# Designing a minibinder against an IS116/IS110/IS902 transposase domain

The target was the transposase IS116/IS110/IS902 C-terminal domain-containing protein from Actinomycetes.

Target sequence: MRDALAAARTTLTALPGLGTVLAAKLLGHVGDVTRFPTEHHFASYTGTAPLDASSGKNTRHRLNTGGNPALNSVLHIIAVCQIRDGGRGQDYYLRKISEGKTPAEARRALKRRLSNVVYRTLKRDRHMSFAEAA

Starting binder sequence: SIIEGLLEVFRNLYKEFPKEYPFEELAKLALTLYVDEASEIEGIGEFTKKEQEKYKKILKKEYDKLVKEDQ

Folding the sequences together gives this model.
Amino acid sequence: MRDALAAARTTLTALPGLGTVLAAKLLGHVGDVTRFPTEHHFASYTGTAPLDASSGKNTRHRLNTGGNPALNSVLHIIAVCQIRDGGRGQDYYLRKISEGKTPAEARRALKRRLSNVVYRTLKRDRHMSFAEAA
Amino acid sequence: SIIEGLLEVFRNLYKEFPKEYPFEELAKLALTLYVDEASEIEGIGEFTKKEQEKYKKILKKEYDKLVKEDQ
Repeated sequence: MRDALAAARTTLTALPGLGTVLAAKLLGHVGDVTRFPTEHHFASYTGTAPLDASSGKNTRHRLNTGGNPALNSVLHIIAVCQIRDGGRGQDYYLRKISEGKTPAEARRALKRRLSNVVYRTLKRDRHMSFAEAA
Repeated sequence: SIIEGLLEVFRNLYKEFPKEYPFEELAKLALTLYVDEASEIEGIGEFTKKEQEKYKKILKKEYDKLVKEDQ
């Protein structure tokens, strides 16, 4: 039985498109968020960091080495939901399109933004949990 | 190949979310997720509607196989 969602006192589900199933997946795959010292380290793990110019390998190699595929899938689902359902995520996506980005580029940008939001939310939730226990 | 990469993406999505999404949603997620990854590396653009329908038929066969294996 997974009690991690309740015990973590997470506010992840306040994000549009991030329901209890996705929140549980995030918590389970991330573990202790403090093992990622920066947003960039976390983004590399979720597979949303910009590609290194020296990584001109094929798509299958990228899928095998681009972080945690489960976390990338979670962020992809959230992005697709936000683009479909409206709100700030859709506004961000449409702004990228208006700037000349392709749909894939705009989705990747939104996923990167969501990775950063998730990281900050998990760090904030952890901090609040420890402060309450004191 | 495109098909091999797409099947790998689809299998990973199914493994992570085996009962949460109907096939049509998983297929759409797989097609867009593959394009997101492939376009950054290989310059592949969005799939046409005709290509999406072709690939969805292939994904449906894989989906039916995966569902049967979970029985």

All structures and effects on binding described here were computed, and none was tested by experiment.

## 1. Binder positions 37, 40, 42 and 46

The first mutant changed glutamate 37 to threonine, glutamate 40 to tryptophan, glutamate 42 to leucine and glutamate 46 to aspartate. Binder Glu37 had formed a salt bridge with target Arg62, Glu40 with Arg62 and Arg108, and Glu46 with Arg107, while Glu42 hydrogen-bonded to target Thr59.

Predicted affinity was far lower, and the starting design remained the incumbent, the best so far. The mutant could not be placed reliably on the target. Stripping carboxylates from opposite an arginine-rich surface was a plausible cause.

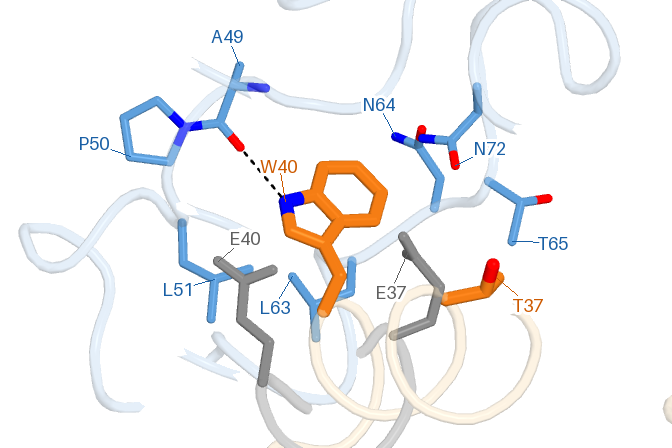
Glutamate 40 to tryptophan and glutamate 37 to threonine, with old side chains gray, new ones orange and target residues, including Leu51, Leu63 and Asn64, blue. Only one of the repeated predictions is pictured each time, with dashes for its possible hydrogen bonds; the text follows the consensus of the predictions, so the two can differ.

## 2. Binder positions 17, 21, 29 and 36

This mutant combined phenylalanine 17 to valine, tyrosine 21 to histidine, leucine 29 to isoleucine and aspartate 36 to tyrosine. The first three residues had all rested against target Ile77, and Asp36 had paired with target Arg107 and Lys111.

The combination was predicted to be strongly deleterious and was discarded. No dependable binding pose emerged, perhaps because hydrophobic packing and charge pairing were disturbed together.

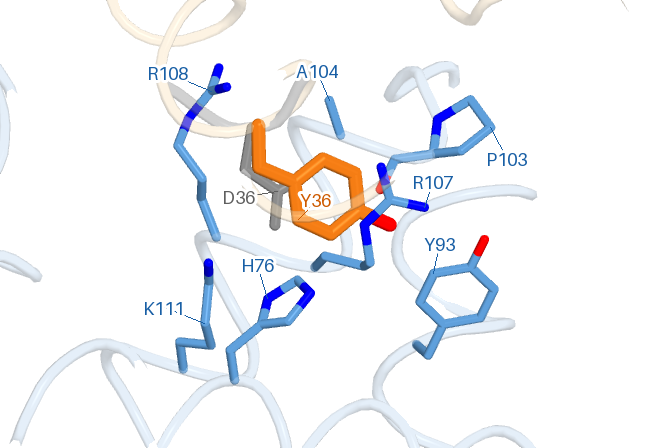
Aspartate 36 to tyrosine, overlaid near target Arg107, Arg108 and Lys111.

## 3. Binder positions 12, 16, 29 and 40

The substitutions were asparagine 12 to tryptophan, glutamate 16 to tryptophan, leucine 29 to serine and glutamate 40 to glutamine. Asn12 had grazed target Pro69, and Leu29 had covered target Ile77 and Val80. Glu16 had paired with target Lys25, and Glu40 with target Arg62 and Arg108.

The mutant ranked far worse, with no trustworthy pose. Serine offers little hydrophobic surface, and neither tryptophan nor glutamine can form a salt bridge, so several losses may have compounded.

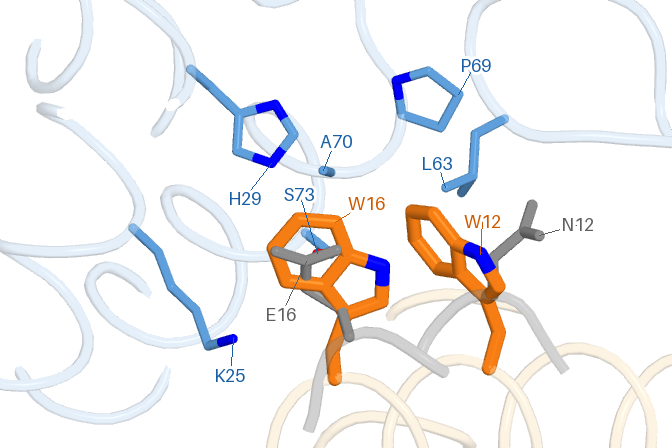
Glutamate 16 and asparagine 12, each to tryptophan, with target Lys25, His29 and Pro69.

## 4. Binder positions 29, 33, 37 and 41

The second helix received leucine 29 to valine, leucine 33 to threonine, glutamate 37 to serine and isoleucine 41 to tryptophan. Both leucines had hydrogen-bonded through their backbones to target His76. Glu37 had paired with target Arg62, and Ile41 had lain against target Leu51, Lys57, Asn58 and Arg62.

In silico, the mutant underperformed badly, and its placement was uncertain. Valine and threonine branch close to the backbone and suit helices less well than leucine, which may have unsettled the segment facing His76.

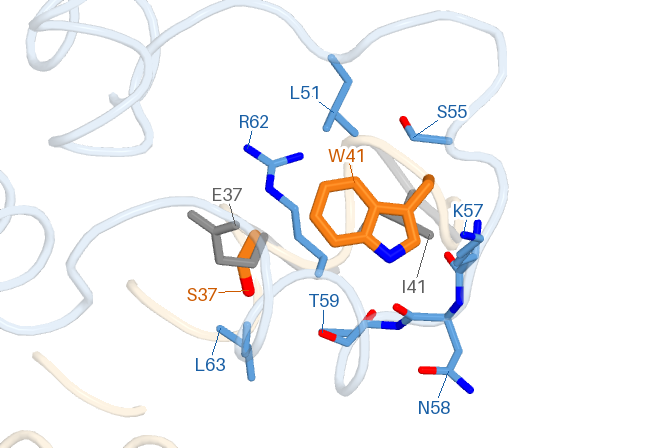
Isoleucine 41 to tryptophan and glutamate 37 to serine, overlaid near target Leu51, Arg62 and Leu63.

## 5. Binder positions 16 and 37

Glutamate 16 to tryptophan was paired with glutamate 37 to serine. On the target, Glu16 had engaged Lys25, His29 and Ala70, and Glu37 had contacted Arg62 and Leu63.

The pair was predicted to impair binding and was not kept. The binder adopted a different pose, with Trp16 against target Leu27, Gly31, Leu122, Asp125 and Arg126, and Ser37 hydrogen-bonded to target His29. The lost salt bridges had probably helped to fix the original orientation.

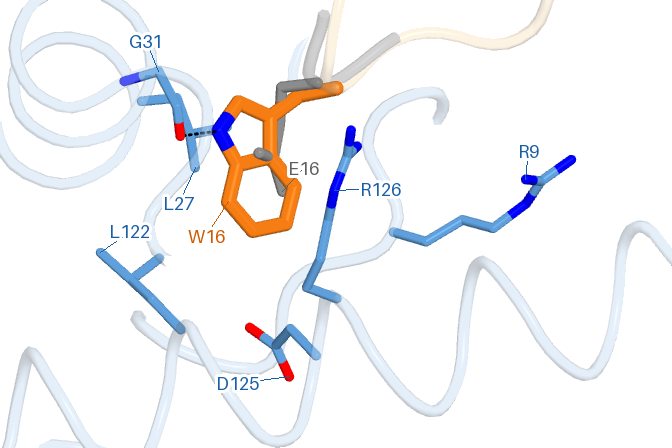
Glutamate 16 to tryptophan, with the binders superimposed, near target Leu27, Leu122 and Arg126.

## 6. Binder positions 33 and 34

Here the changes were leucine 33 to tryptophan and tyrosine 34 to leucine. Leu33 had sat against target His76, and Tyr34 against target Thr59.

Predicted affinity fell sharply, and no convincing complex was obtained. An indole ring may have been too bulky where the binder backbone approached His76, although its effect was not separated from that of losing Tyr34.

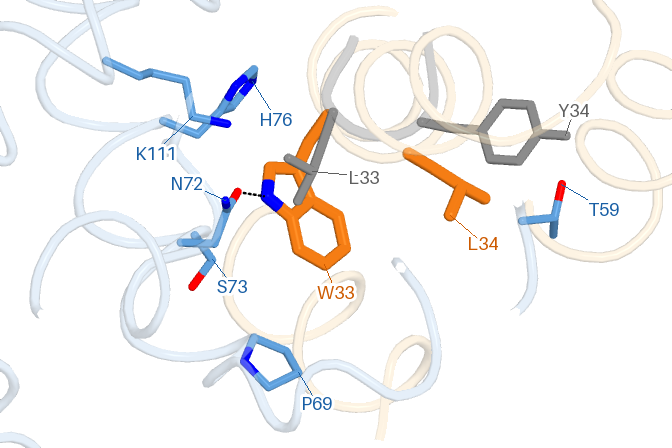
Leucine 33 to tryptophan and tyrosine 34 to leucine, with target Thr59, Asn72 and His76.

## 7. Binder positions 13 and 17

This mutant carried leucine 13 to isoleucine and phenylalanine 17 to tyrosine. Leu13 had only brushed target Ser73, whereas Phe17 had nestled among target Leu22, Lys25 and Ile77.

Although conservative, the substitutions were predicted to impair binding severely. Tyr17 kept those neighbors and added a hydrogen bond to Ser73, but Ile13 made no consistent contact, and binder Val9, Glu20 and Ala38 lost their packing. The cost of burying a hydroxyl may have contributed, but the contacts did not explain so large a drop.

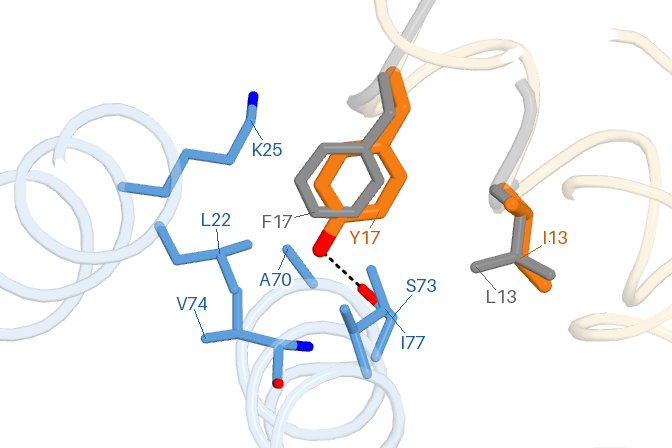
Phenylalanine 17 to tyrosine and leucine 13 to isoleucine, with target Leu22, Lys25, Ser73 and Ile77.

## 8. Binder positions 8 and 16

In the first helix, glutamate 8 to glutamine accompanied glutamate 16 to tryptophan. Glu8 had scarcely reached target Asn64, while Glu16 had bonded to target Lys25 and His29.

The mutant ranked far below the incumbent and lacked a reliable pose. Every mutant carrying Trp16 had underperformed, which suggested a need for the carboxylate, though that substitution was never made alone.

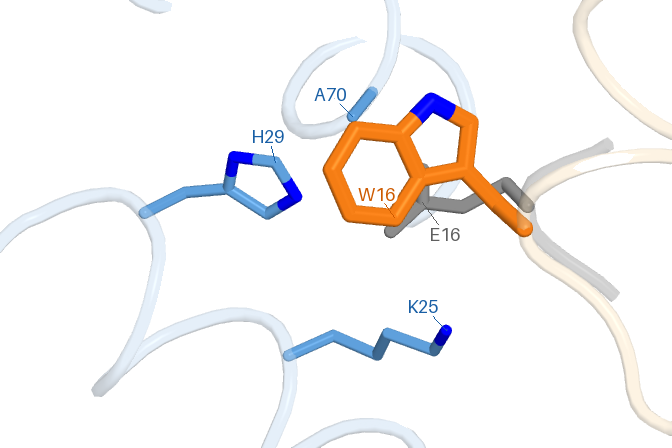
Glutamate 16 to tryptophan, overlaid near target Lys25, His29 and Ala70.

## 9. Binder positions 32 and 37

The substitutions were threonine 32 to isoleucine and glutamate 37 to isoleucine. Thr32 had hydrogen-bonded to target His76 and leaned on Arg107, and Glu37 had paired with target Arg62.

Together they were predicted to be highly deleterious, and the binding mode was unresolved. Isoleucine side chains cannot hydrogen-bond, so polar target groups may have been left without partners.

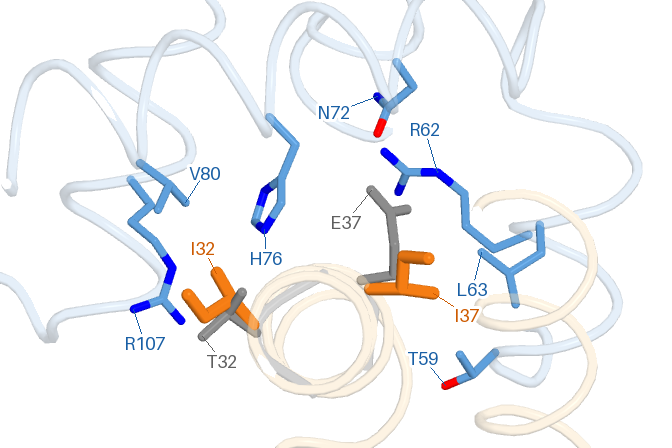
Glutamate 37 and threonine 32, each to isoleucine, overlaid near target Arg62, His76 and Arg107.

## 10. Binder positions 17 and 38

Phenylalanine 17 to histidine came with alanine 38 to proline. Phe17 had contacted target Leu22, Lys25 and Ile77, and Ala38 had touched target Thr59.

Predicted affinity was much lower. His17 hydrogen-bonded to target Lys25 and Ser73 but lost Leu22, and Pro38 just grazed target Leu51. Binder Glu20 gained a salt bridge to Lys25 while Glu16 lost its own. A polar ring probably suited the hydrophobic patch poorly, and proline may have strained the second helix.

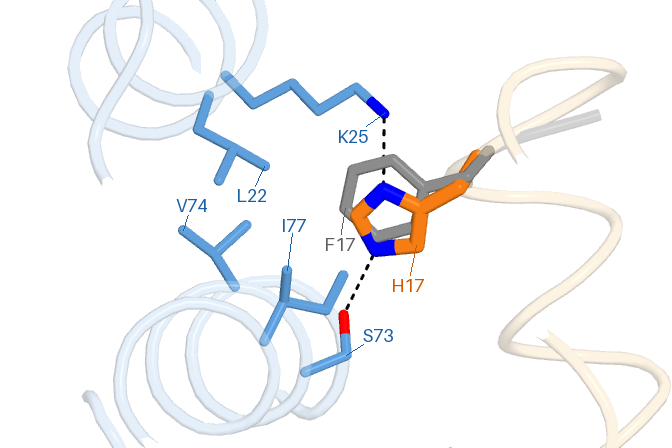
Phenylalanine 17 to histidine, with target Leu22, Lys25, Ser73 and Ile77.

## 11. Binder positions 29 and 38

This mutant introduced leucine 29 to arginine and alanine 38 to lysine. Leu29 had covered target Ile77 and Val80, and Ala38 had lain against target Thr59.

It fell far short of the incumbent in silico, without a credible pose. Arginine brought a charge to a hydrophobic patch, and both new side chains may have been repelled by the basic target surface.

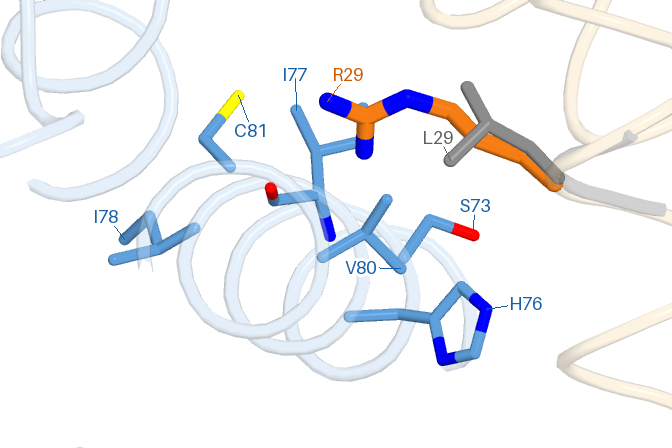
Leucine 29 to arginine, overlaid near target His76, Ile77 and Val80.

## 12. Binder positions 9, 21, 33 and 38

The changes were valine 9 to isoleucine, tyrosine 21 to histidine, leucine 33 to alanine and alanine 38 to valine. The original residues had touched target Leu63, Ile77, His76 and Thr59, respectively.

The mutant ranked much worse. Ala33 preserved both the packing and the backbone hydrogen bond with His76, but His21 hardly reached Ile77, and Ile9 and Val38 made no lasting contact. Binder Ile41 also lost target Leu51. Scattered packing losses seemed a likelier cause than the smaller residue at 33.

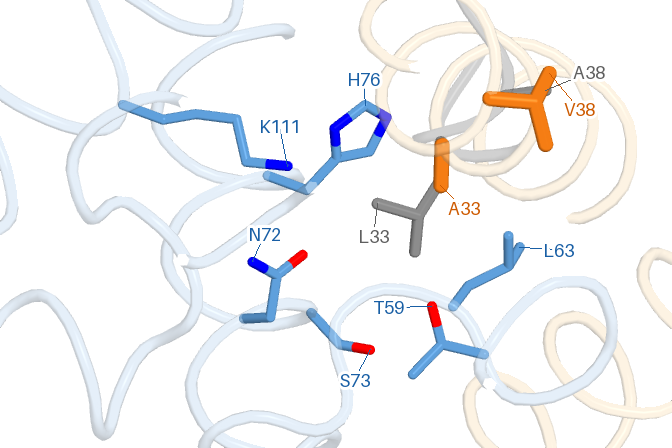
Leucine 33 to alanine and alanine 38 to valine, with target Thr59, Asn72 and His76.

## 13. Binder positions 37 and 41

Glutamate 37 to proline was combined with isoleucine 41 to arginine. Glu37 had paired with target Arg62, and Ile41 had contacted that arginine, Leu51, Lys57 and Asn58.

The pair was predicted to impair binding greatly, and no pose was well supported. Proline lacks the backbone amide hydrogen that a helix needs, making it the more obvious suspect.

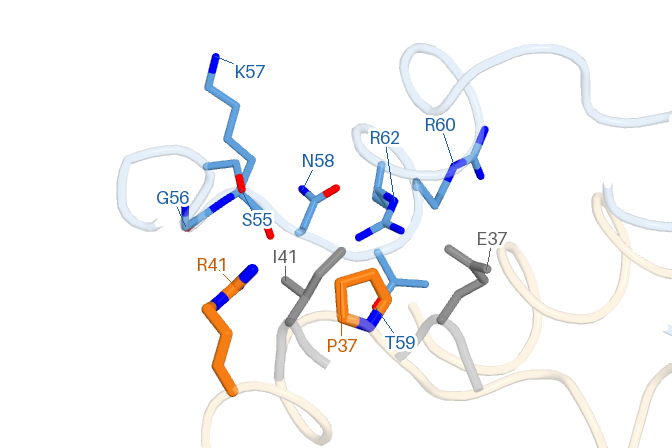
Isoleucine 41 to arginine and glutamate 37 to proline, overlaid near target Lys57, Asn58 and Arg62.

## 14. Binder positions 13 and 33

This mutant carried leucine 13 to phenylalanine and leucine 33 to glycine. Leu13 had made marginal contact with target Ser73. Leu33 had rested on target His76 and hydrogen-bonded to it through the backbone.

The substitutions were predicted to improve binding, and the mutant became the incumbent. Phe13 reached target Ser73, His76 and Ile77, and Gly33 kept the backbone bond. Binder Leu29 gained packing with His76 and Asp36 with target Lys111, while Val9, Glu20 and Ala38 lost theirs. The ring may have filled space vacated at position 33, but neither substitution was tested alone.

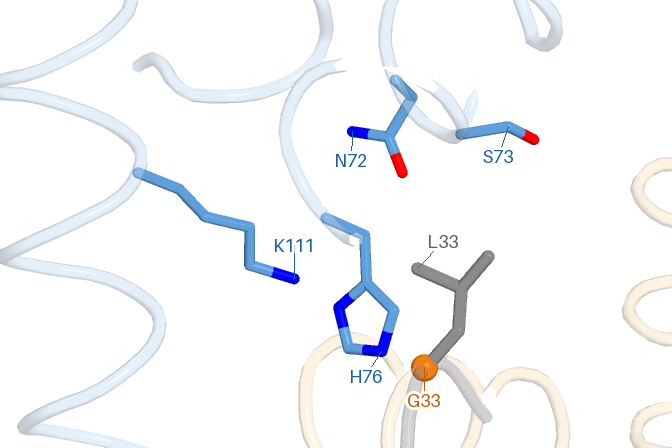
Leucine 33 to glycine, with target Asn72, Ser73, His76 and Lys111.

## 15. Binder positions 32, 36, 37 and 39

The new incumbent received threonine 32 to glycine, aspartate 36 to tyrosine, glutamate 37 to glutamine and serine 39 to leucine. Thr32 had hydrogen-bonded to target His76, and Ser39 to target Arg108. Asp36 had paired with target Arg107 and Lys111, and Glu37 had lain against target Leu63 and Asn64.

Predicted affinity dropped steeply, and the binder could not be positioned with confidence. Much of the polar network was removed, and consecutive glycines may have loosened the helix.

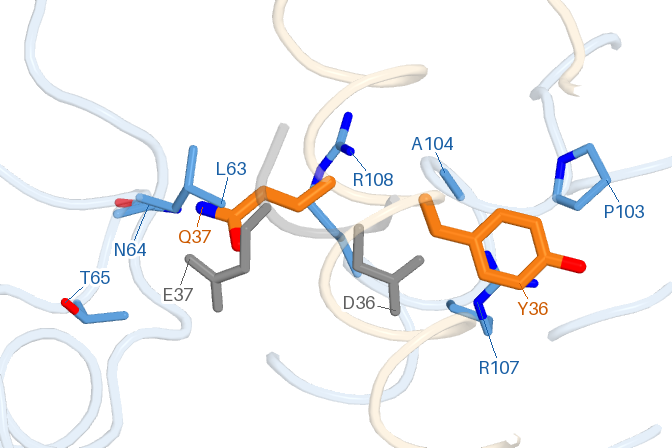
Aspartate 36 to tyrosine and glutamate 37 to glutamine, overlaid near target Leu63, Arg107 and Arg108.

## 16. Binder positions 13, 33, 37 and 41

The substitutions were phenylalanine 13 to leucine, glycine 33 to asparagine, glutamate 37 to proline and isoleucine 41 to arginine. Phe13 had spanned target Ser73, His76 and Ile77, and the Gly33 backbone had bonded to His76. Glu37 had touched target Leu63 and Asn64, and Ile41 target Leu51 and Leu63.

This mutant underperformed by a wide margin in silico and had no dependable pose. Losing the aromatic ring and placing proline within a helix were both plausible reasons.

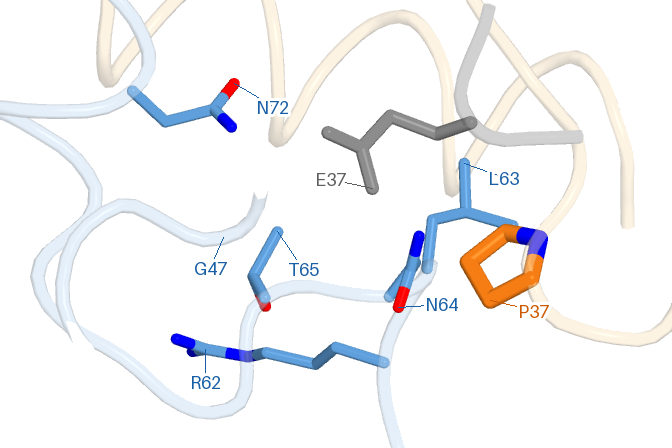
Glutamate 37 to proline, overlaid near target Arg62, Leu63 and Asn64.

## 17. Binder positions 16, 20, 29 and 46

This mutant combined glutamate 16 to isoleucine, glutamate 20 to valine, leucine 29 to phenylalanine and glutamate 46 to aspartate. Glu16 had paired with target Lys25, and Glu46 with target Arg107. Glu20 had skimmed target Val21, and Leu29 had contacted target His76, Ile77 and Val80.

The set was predicted to be strongly deleterious. The pose shifted, none of the new residues held a consistent contact, and binder Phe17 and Tyr21 lost packing. Disturbing salt bridges at both ends of the interface probably let the binder slip.

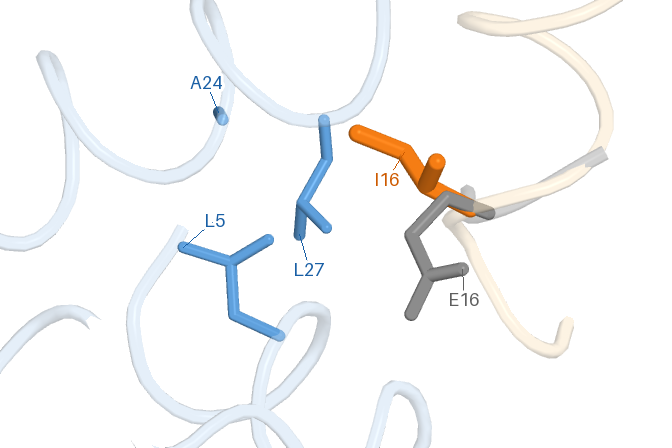
Glutamate 16 to isoleucine, with the binders superimposed, near target Leu5, Ala24 and Leu27.

## 18. Binder positions 33, 37, 41 and 42

The changes were glycine 33 to asparagine, glutamate 37 to glutamine, isoleucine 41 to arginine and glutamate 42 to phenylalanine. Gly33 had offered only its backbone to target His76. Glu37 had touched target Leu63 and Asn64, Ile41 had touched target Leu51 and Leu63, and Glu42 had no consistent partner.

The mutant outperformed the incumbent in silico and replaced it. Asn33 kept the backbone bond, lay against His76 and hydrogen-bonded to target Asn72. Arg41 retained Leu63 and bonded to the backbone of target Arg62, while Gln37 and Phe42 only grazed the target. Binder Asn12 also gained a hydrogen bond to the backbone of target Pro69.

The added hydrogen bonds may have supplied the gain, though no substitution was isolated. Asn33 and Arg41 had also appeared in mutant 16, which pointed to Pro37 or the loss of Phe13 as the problem there.

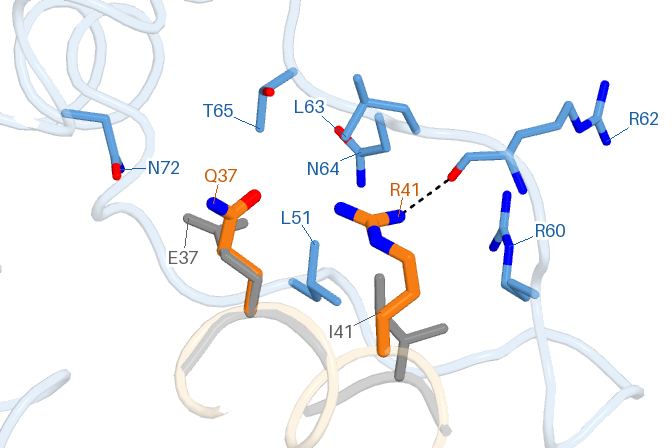
Isoleucine 41 to arginine and glutamate 37 to glutamine, with target Arg62, Leu63 and Asn72.

## 19. Binder positions 12, 17, 36 and 40

The substitutions were asparagine 12 to arginine, phenylalanine 17 to leucine, aspartate 36 to glutamate and glutamate 40 to aspartate. Asn12 had bonded to the backbone of target Pro69, and Phe17 had contacted target Leu22, Lys25 and Ile77. Asp36 had paired with target Arg107 and Lys111, and Glu40 had engaged target Leu51 and Arg108.

The mutant ranked far worse and was not kept. Arg12 lost the hydrogen bond, Leu17 reached only Ile77, Glu36 lost Arg107, and Asp40 made no stable contact. Binder Glu25 gained a salt bridge to target Arg84, which did not compensate. Both acids had kept their charge, so side-chain length appeared to matter too.

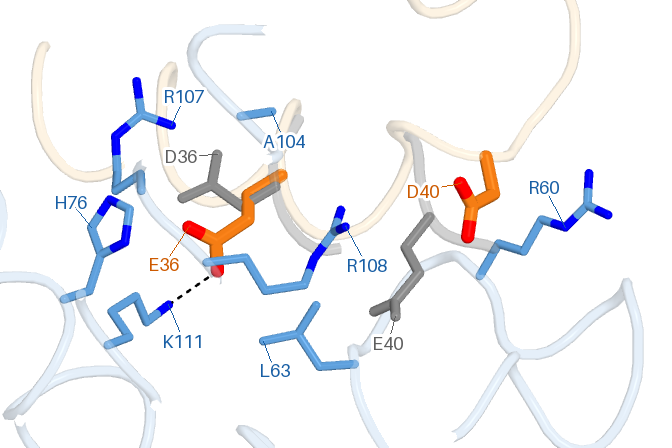
Aspartate 36 to glutamate and glutamate 40 to aspartate, with target Arg107, Arg108 and Lys111.

## What the predictions favored

Mutant 18 was the best design overall, with a confidently modeled interface and a predicted affinity far above that of the start. It differed from the starting binder by Phe13, Asn33, Gln37, Arg41 and Phe42.

Final binder sequence: SIIEGLLEVFRNFYKEFPKEYPFEELAKLALTNYVDQASERFGIGEFTKKEQEKYKKILKKEYDKLVKEDQ

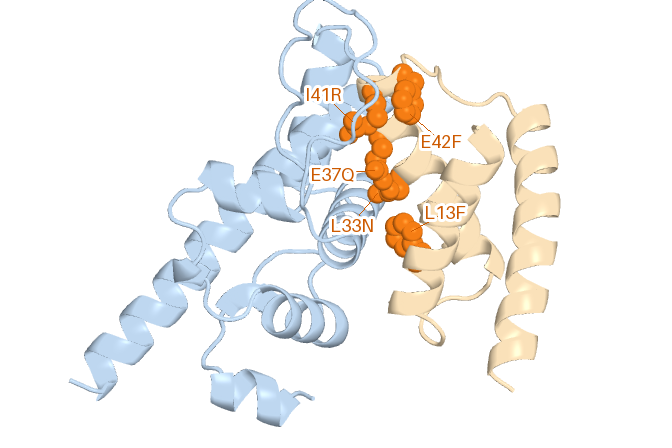
The final complex, with the target pale blue, the binder pale orange and side chains that differ from the start as orange spheres.

The predictions favored a hydrophobic cluster of binder Phe13, Phe17, Tyr21 and Leu29 around target Ile77. Beside it, target His76 was served by a hydroxyl at binder position 32 and by backbone hydrogen bonds from 29 and 33, where a modest polar side chain could also reach target Asn72.

Acids of the right length flanked this center: binder Glu16 for target Lys25, Asp36 for target Arg107 and Lys111, Glu40 for target Arg108 and Glu46 for target Arg107. Binder Ser39 added a hydrogen bond to Arg108, and Asn12 and Arg41 bonded to exposed target backbone. The acids at 37 and 42 proved replaceable.

Because substitutions always came in groups, the warnings were inferences. The predictions disfavored proline in the second helix, tryptophan at 16 or 33, smaller or more polar residues in the hydrophobic cluster, and removing or resizing the acids at 16, 36, 40 and 46.